The starting design is a nanobody (VHH) that sits against a DUF4031 domain-containing protein, using all three complementarity-determining regions (CDRs) and part of its framework to cover two target loops and the adjoining strands and helices. All structures and binding effects described here are computed predictions, not experimental findings.

Target sequence: MTVYIDPPAWPGHGRMWSHLVSDASFDELHAFAARLGVPRRAFERDHYDIPEHRYADAVRAGAVEVGSREVVRLLRAAGLRRRKGRAQRRSS

Starting nanobody: QLQLVESGGGLVQAGGSMRLSCAASGTILGNLMGWHRQAPGKQRELVAKIWRGEIYYDDSVKGRFTISRDNTKNTVYLQMNSLKVEDTAVYYCAAFDLRSSRRWYWGQGTQVTVSS

Predicted complex (target, then binder):
């Protein structure tokens, strides 16, 4: 399981932001964010919003740098796997 | 310390075209480069960005604006076509240094004014 981050290119609240995502596990994502000192309230459904001053720490801690298009692809792929798993449980 | 200098702004009629340039004082290879704009009374917004061949455009400029870069000249461009009055803003070149400082560097901005 791998945690990914895009460069902090998204403006908001007077600063620039990244998205921190996991390809498989919210538990891994939450543990990773906690090590960075990023509060749970920064979690938005499937990712953490990471302010620019934390970006270097995230990369140092092992987050893989990817482009924003790849973040979207990773989130869609993970969401489809979770939805497919839920549908299979319901029908069996 | 990376310095960015924008040029090419000015006054243009609606429907017209304009090309902005951003000259960097050092290498831009590996950096995320972007154009932002700020209209009077509004927050600065991302217009376009480019990194490792991945390009993003804000929906308001897709099909009209083109970002490009020349790494050998350390220059980034914004070609703006079919300009509208709502494109009037100060345009800022920005760089995020992924290789060393991991900081944003900003140009001073260049005014683009689109008159109807």
């Amino acid at each position: 399981m791998t945690v990914y981050i895009d460069p902090p290119a998204w403006p908001g609240h007077g600063r620039m932001w990244s998205h921190l995502v996991s390809d498989a596990s919210f538990d891994e994502l939450h543990a990773f964010a906690a090590r960075l000192g990023v509060p749970r309230r920064a979690f938005e459904r499937d990712h953490y919003d990471i302010p620019e001053h934390r970006y270097a720490d995230a990369v140092r801690a092992g987050a893989v740098e990817v482009g924003s298009r790849e973040v979207v692809r990773l989130l869609r792929a993970a969401g489809l796997r979770r939805r497919k798993g839920r549908a299979q449980r319901r029908s069996s | 310390q990376l310095q960015l200098v924008e040029s090419g702004g000015g006054l243009v009629q609606a429907g017209g075209s304009m090309r902005l340039s951003c000259a960097a004082s050092g290498t831009i290879l590996g950096n995320l480069m972007g154009w932002h704009r700020q209209a009077p009374g509004k927050q600065r917004e991302l217009v376009a960005k480019i990194w490792r061949g991945e390009i993003y455009y804000d929906d308001s400029v897709k099909g009209r604006f083109t970002i490009s870069r020349d790494n050998t000249k350390n220059t980034v461009y914004l070609q703006m076509n079919s300009l509208k009055v709502e494109d009037t803003a100060v345009y800022y070149c920005a760089a995020f240094d992924l290789r060393s400082s991991r900081r944003w560097y900003w140009g001073q901005g260049t005014q683009v004014t689109v008159s109807s």

Residues are numbered sequentially along each chain, not by an antibody scheme. The binder's Leu32, Phe96, Leu98 and Trp104 gather around the target's Pro7–Ala9 loop, while its Trp51 and Glu54 follow the target's Glu65–Gly67 loop into a helix. Each design is made from the template, the best design so far, which at first is the starting nanobody.

With Tyr56→His in CDR2, the modelled interface is about as good as before. Both rings rest against target Trp10, which suggests that the smaller one covers it adequately. The template keeps Tyr56.

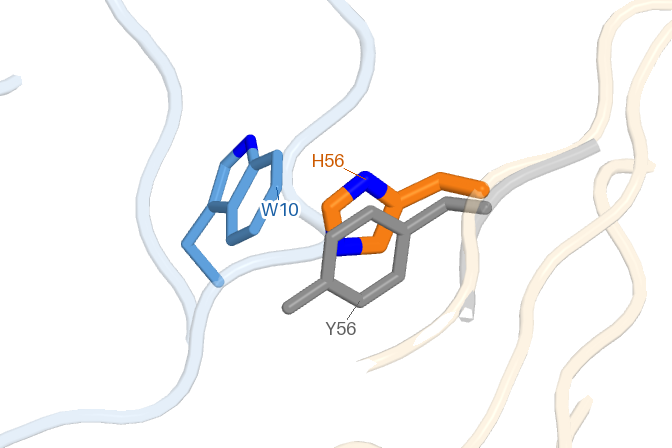
Tyr56→His beside target Trp10, with the old side chain in gray, the new one in orange and target residues in blue. In every panel, a dashed line is a polar contact in that particular model; only those that persist from model to model count as bonds in the text.

The CDR2 pair Lys49→His/Glu54→His comes out roughly level in the prediction and is not adopted. His49 keeps a hydrogen bond to target Ser68 but leaves Ala9 and Trp10. His54 still touches target Gly67 but lacks glutamate's hydrogen bonds to the backbone of Ser68 and Arg69. Contacts are both gained and lost elsewhere, so opposing effects may cancel.

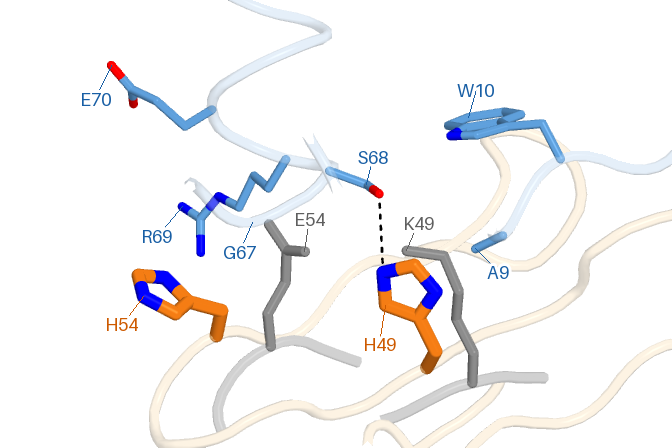
Lys49→His/Glu54→His with target Ala9, Trp10 and Gly67 through Glu70.

Glu54→Leu is predicted to bind far worse, and the nanobody can no longer be placed reliably. Glutamate meets the first turn of a target helix, where exposed backbone amides generally welcome a carboxylate. Leucine, unlike glutamate or histidine, offers this polar site no hydrogen-bonding group, a likely reason for the loss.

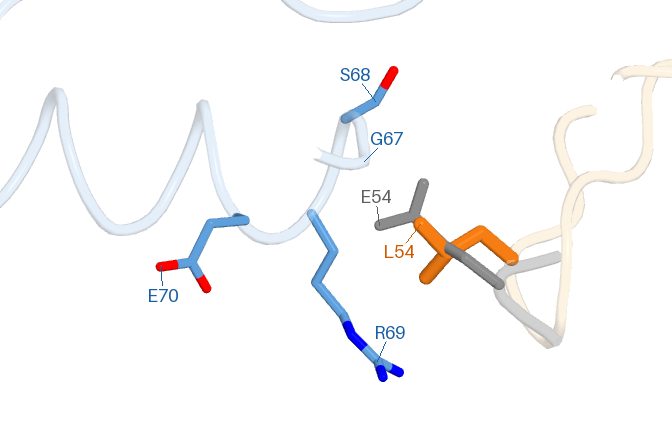
Glu54→Leu beside target Gly67, Ser68, Arg69 and Glu70.

When CDR3 carries Leu98→Lys, the modelled interface deteriorates sharply. Leucine lies against target Pro7 and Tyr55, whereas the lysine design finds no well-defined position. A charged group is probably costly to bury against these largely nonpolar rings.

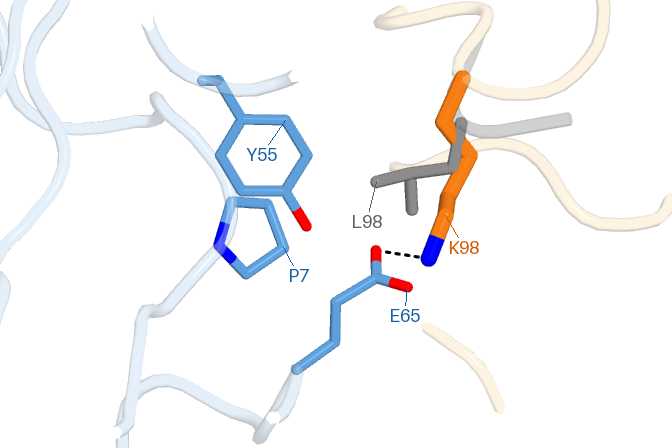
Leu98→Lys with target Pro7, Tyr55 and Glu65.

Arg52→Gly, in CDR2, makes the modelled interaction weaker. Arginine only grazes target Glu65, yet with glycine in its place the neighbouring binder residue Trp51 also loses contact with Glu65. The flexibility of glycine may loosen the loop that positions the tryptophan.

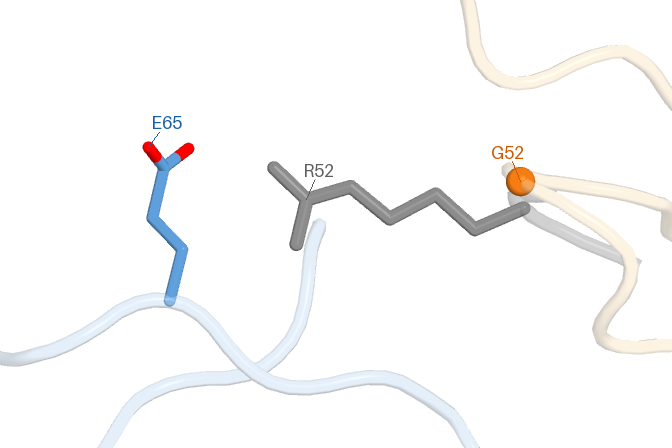
Arg52→Gly near target Glu65.

The design with Leu32→Asn/Arg102→His, in CDR1 and CDR3, falls far behind in the prediction and has no dependable bound structure. In the template, Leu32 covers target Pro7 and Ala9, while Arg102 lies along target Ala56 and Val59 and forms a salt bridge with Glu65. A polar amide on a nonpolar patch could be responsible, as could the shorter side chain at 102.

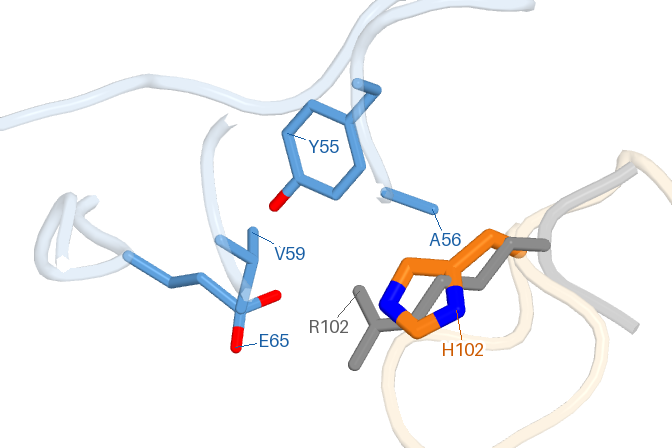
Arg102→His with target Tyr55, Ala56, Val59 and Glu65.

With Leu98→Thr, the modelled interface improves. Threonine stays on target Pro7 and gives up Tyr55, and binder Phe96 now reaches Pro7 too. A small, uncharged side chain may let CDR3 settle around the proline in a way that leucine and lysine do not. This design becomes the template.

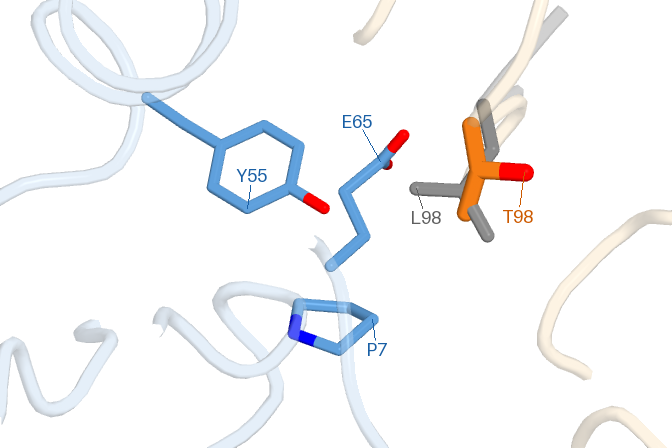
Leu98→Thr with target Pro7, Tyr55 and Glu65.

Glu54→Thr makes the modelled interaction much weaker, leaving the nanobody's placement uncertain. Threonine can form hydrogen bonds, but it is short and branched, and may not reach the backbone of target Ser68 and Arg69 as glutamate does. Polarity alone seems insufficient here.

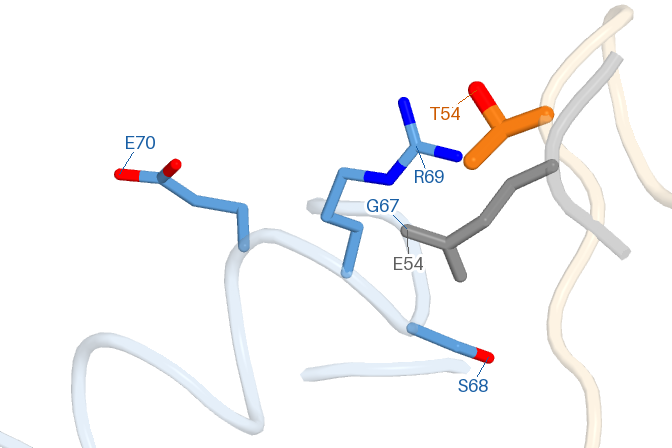
Glu54→Thr beside target Gly67 through Glu70.

Trp104→Leu, in CDR3, is predicted to bind worse. Tryptophan hydrogen-bonds to the backbone of target Pro8 and spreads across Pro8, Ala9 and Met16. Leucine keeps Met16 and picks up target Glu52 but leaves the loop, and binder Phe96 loses Pro7. The indole's combination of a broad face and a hydrogen-bond donor appears to matter.

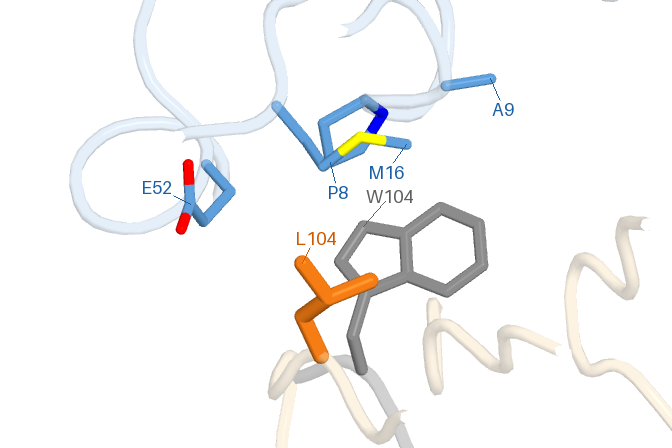
Trp104→Leu with target Pro8, Ala9, Met16 and Glu52.

Under Trp51→Asn/Phe96→Trp, in CDR2 and CDR3, the modelled interface deteriorates greatly, and no convincing arrangement emerges. Trp51 bridges the two target loops, touching Pro7 and Glu65 through Gly67, and Phe96 fits against target Pro7, Pro8 and Tyr55. Asparagine may be too small for the first site, tryptophan too large for the second, or both.

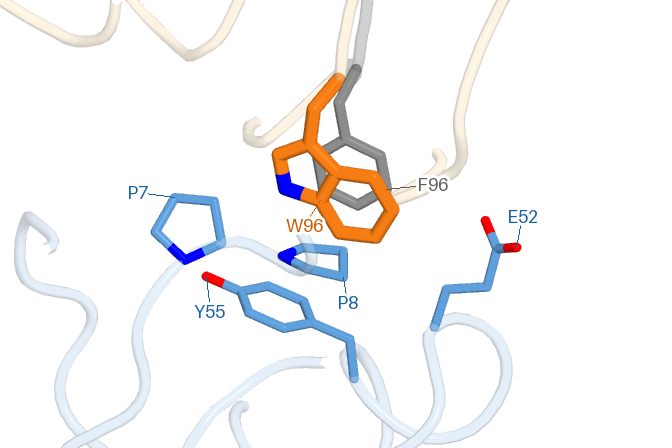
Phe96→Trp with target Pro7, Pro8, Glu52 and Tyr55.

Leu32→Ile/Trp104→Ile comes out far behind in the prediction. Both original residues hold the target's Pro7–Ala9 loop, and the new contacts cannot be assigned with confidence. Both replacements are hydrophobic, so altered shape or the missing indole hydrogen bond is a plausible cause, though the edits cannot be judged separately.

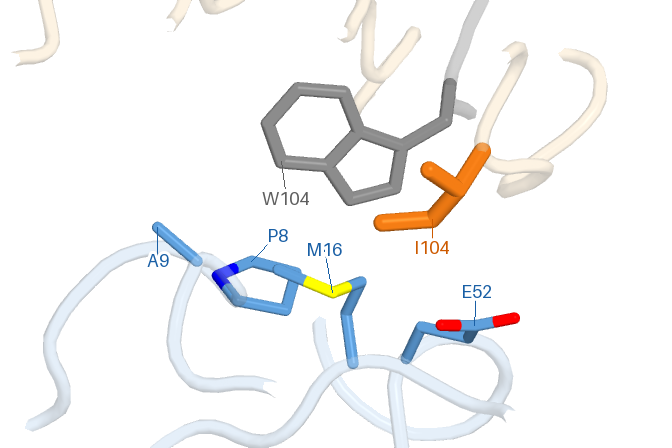
Trp104→Ile with target Pro8, Ala9, Met16 and Glu52.

Asn31→Tyr/Arg102→Tyr is predicted to bind better. Position 31, in CDR1, makes no lasting target contact with either residue. Tyr102 lies against helical target residues Tyr55 and Ala56, giving up arginine's contact with Val59 and its salt bridge to Glu65. Aromatic packing may more than repay that loss, although an indirect contribution from Tyr31 is possible. Both edits join Thr98 in the template.

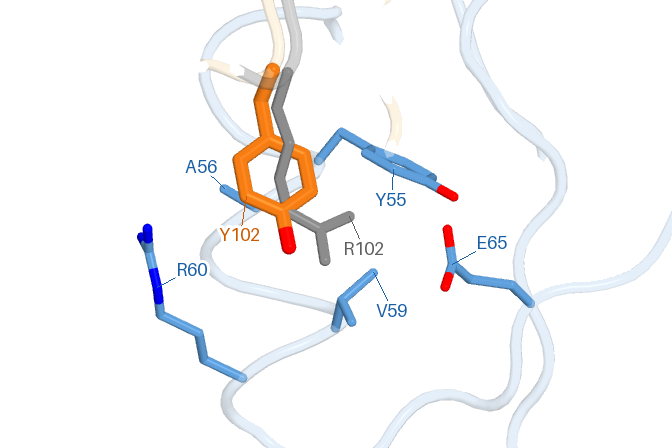
Arg102→Tyr with target Tyr55, Ala56, Val59, Arg60 and Glu65.

On this template, Arg52→Gly gives a weaker modelled interaction. Arg52 now forms a salt bridge with target Glu65, the former partner of binder Arg102, and glycine makes no stable contact in its place. The same edit thus removes a different interaction as its surroundings change, though a looser CDR2 could contribute in both cases.

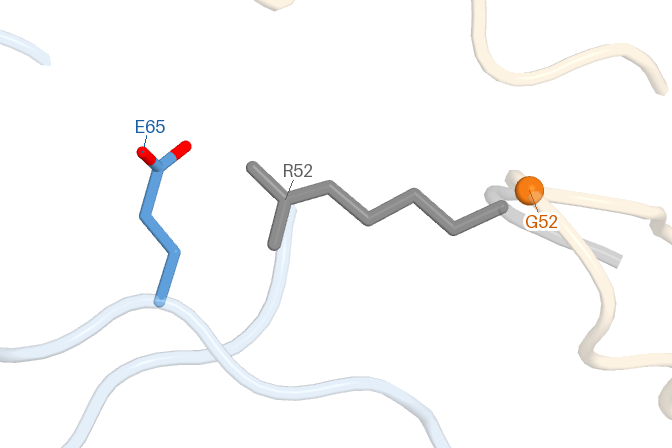
Arg52→Gly beside target Glu65.

The pair Trp51→Val/Thr98→Gln is predicted to bind much worse, with no clear binding position. Valine probably cannot span target Pro7 and Glu65 through Gly67 as tryptophan does. Glutamine also adds length where threonine only brushes Pro7 and Glu65, so either edit may contribute.

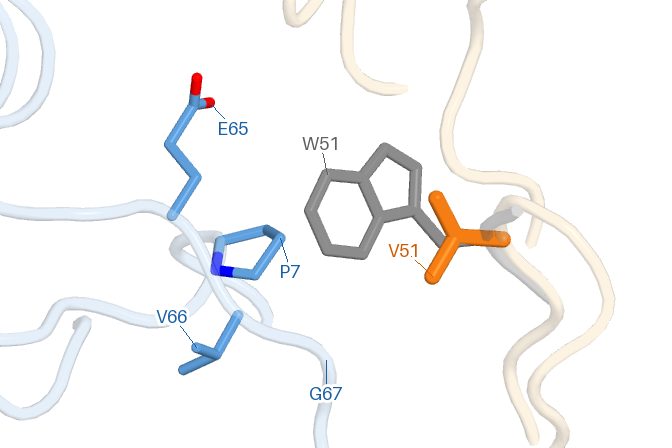
Trp51→Val with target Pro7, Glu65, Val66 and Gly67.

With Trp51→Ser/Trp104→Leu, the modelled interface deteriorates severely and the complex is poorly defined. The design removes both the ring that bridges the target loops and the one that hydrogen-bonds to target Pro8. Leu104 alone was less damaging on an earlier template, which suggests that losing Trp51 adds to the harm.

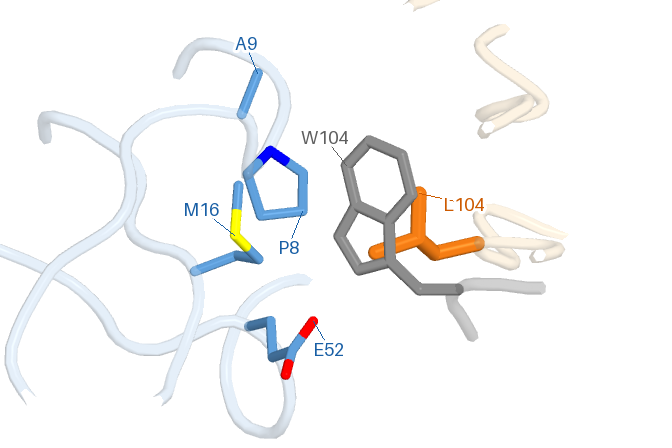
Trp104→Leu beside target Pro8, Ala9, Met16 and Glu52.

Glu54→Tyr/Tyr56→Trp comes out behind in the prediction. Trp56 preserves the contact with target Trp10. Tyr54 touches only target Gly67, losing Ser68, Arg69 and the hydrogen bonds to their backbone. That loss is the more visible explanation, but His54 lacked the same bonds in a design that held level, so the bulk of either new ring may also count.

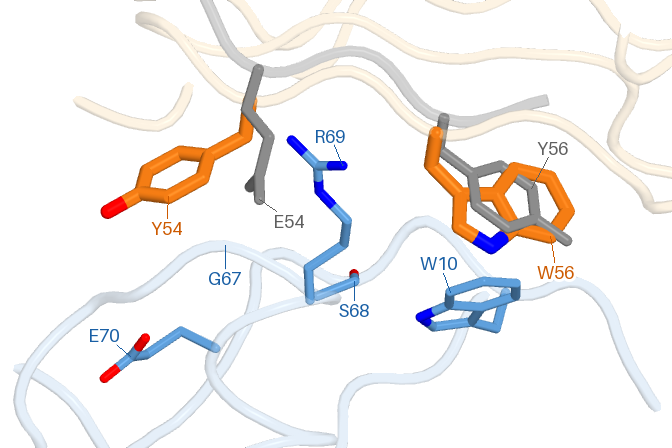
Glu54→Tyr/Tyr56→Trp with target Trp10 and Gly67 through Glu70.

With Lys49→Ala/Arg103→Gln, the modelled interaction gets stronger. Ala49 gives up lysine's contact with target Ala9 and its hydrogen bond to Ser68, and binder Glu54 packs less against Ser68. In the framework, however, His36 gains a hydrogen bond to the backbone of target Ala9, Leu46 reaches Ala9, and Arg44 meets target Pro11. Removing the long lysine may let the framework approach. Position 103, in CDR3, has no persistent target contact before or after, but could act indirectly. Both edits are kept.

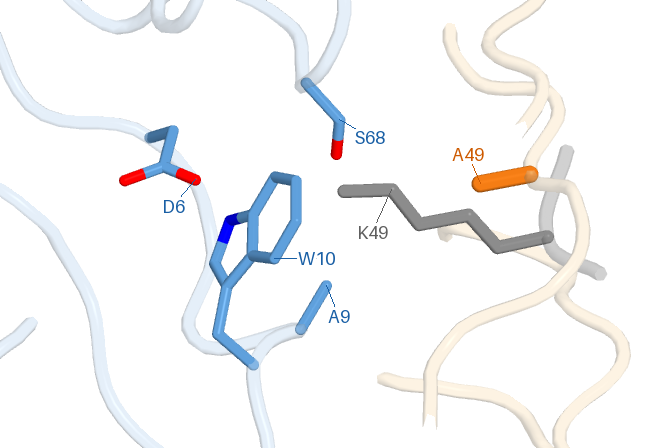
Lys49→Ala with target Asp6, Ala9, Trp10 and Ser68.

The best design overall carries Asn31→Tyr/Lys49→Ala/Leu98→Thr/Arg102→Tyr/Arg103→Gln. It is predicted to bind far better than the starting nanobody, and its interface is modelled with confidence.

Final nanobody: QLQLVESGGGLVQAGGSMRLSCAASGTILGYLMGWHRQAPGKQRELVAAIWRGEIYYDDSVKGRFTISRDNTKNTVYLQMNSLKVEDTAVYYCAAFDTRSSYQWYWGQGTQVTVSS

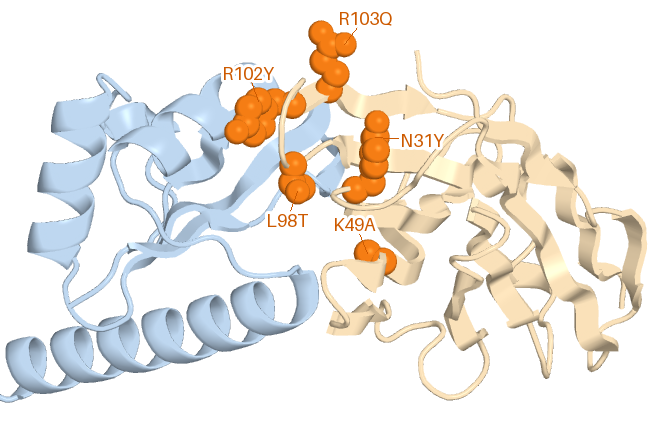
The whole final complex, with the target in pale blue, the binder in pale orange and side chains that differ from the start as orange spheres.

Against this target, the predictions favor close, largely nonpolar packing around its Pro7–Ala9 loop. Binder Trp104 supplies a broad ring and a backbone hydrogen bond, Leu32 and Phe96 add cover, and Trp51 bridges to the second loop, although the last three were changed only in paired edits. On the polar side, the predictions favor Glu54 at the start of the target's Ser68 helix and Arg52 near target Glu65. A ring at binder position 56 maintains contact with target Trp10.

They also favor a small, neutral threonine at 98 and, on the evidence of paired edits, tyrosine at 102 and alanine at 49, with the framework resting on target Ala9 through Pro11. The changes to avoid are lysine at 98, glycine at 52, leucine or threonine at 54, and smaller side chains in place of Trp104 or, probably, Trp51.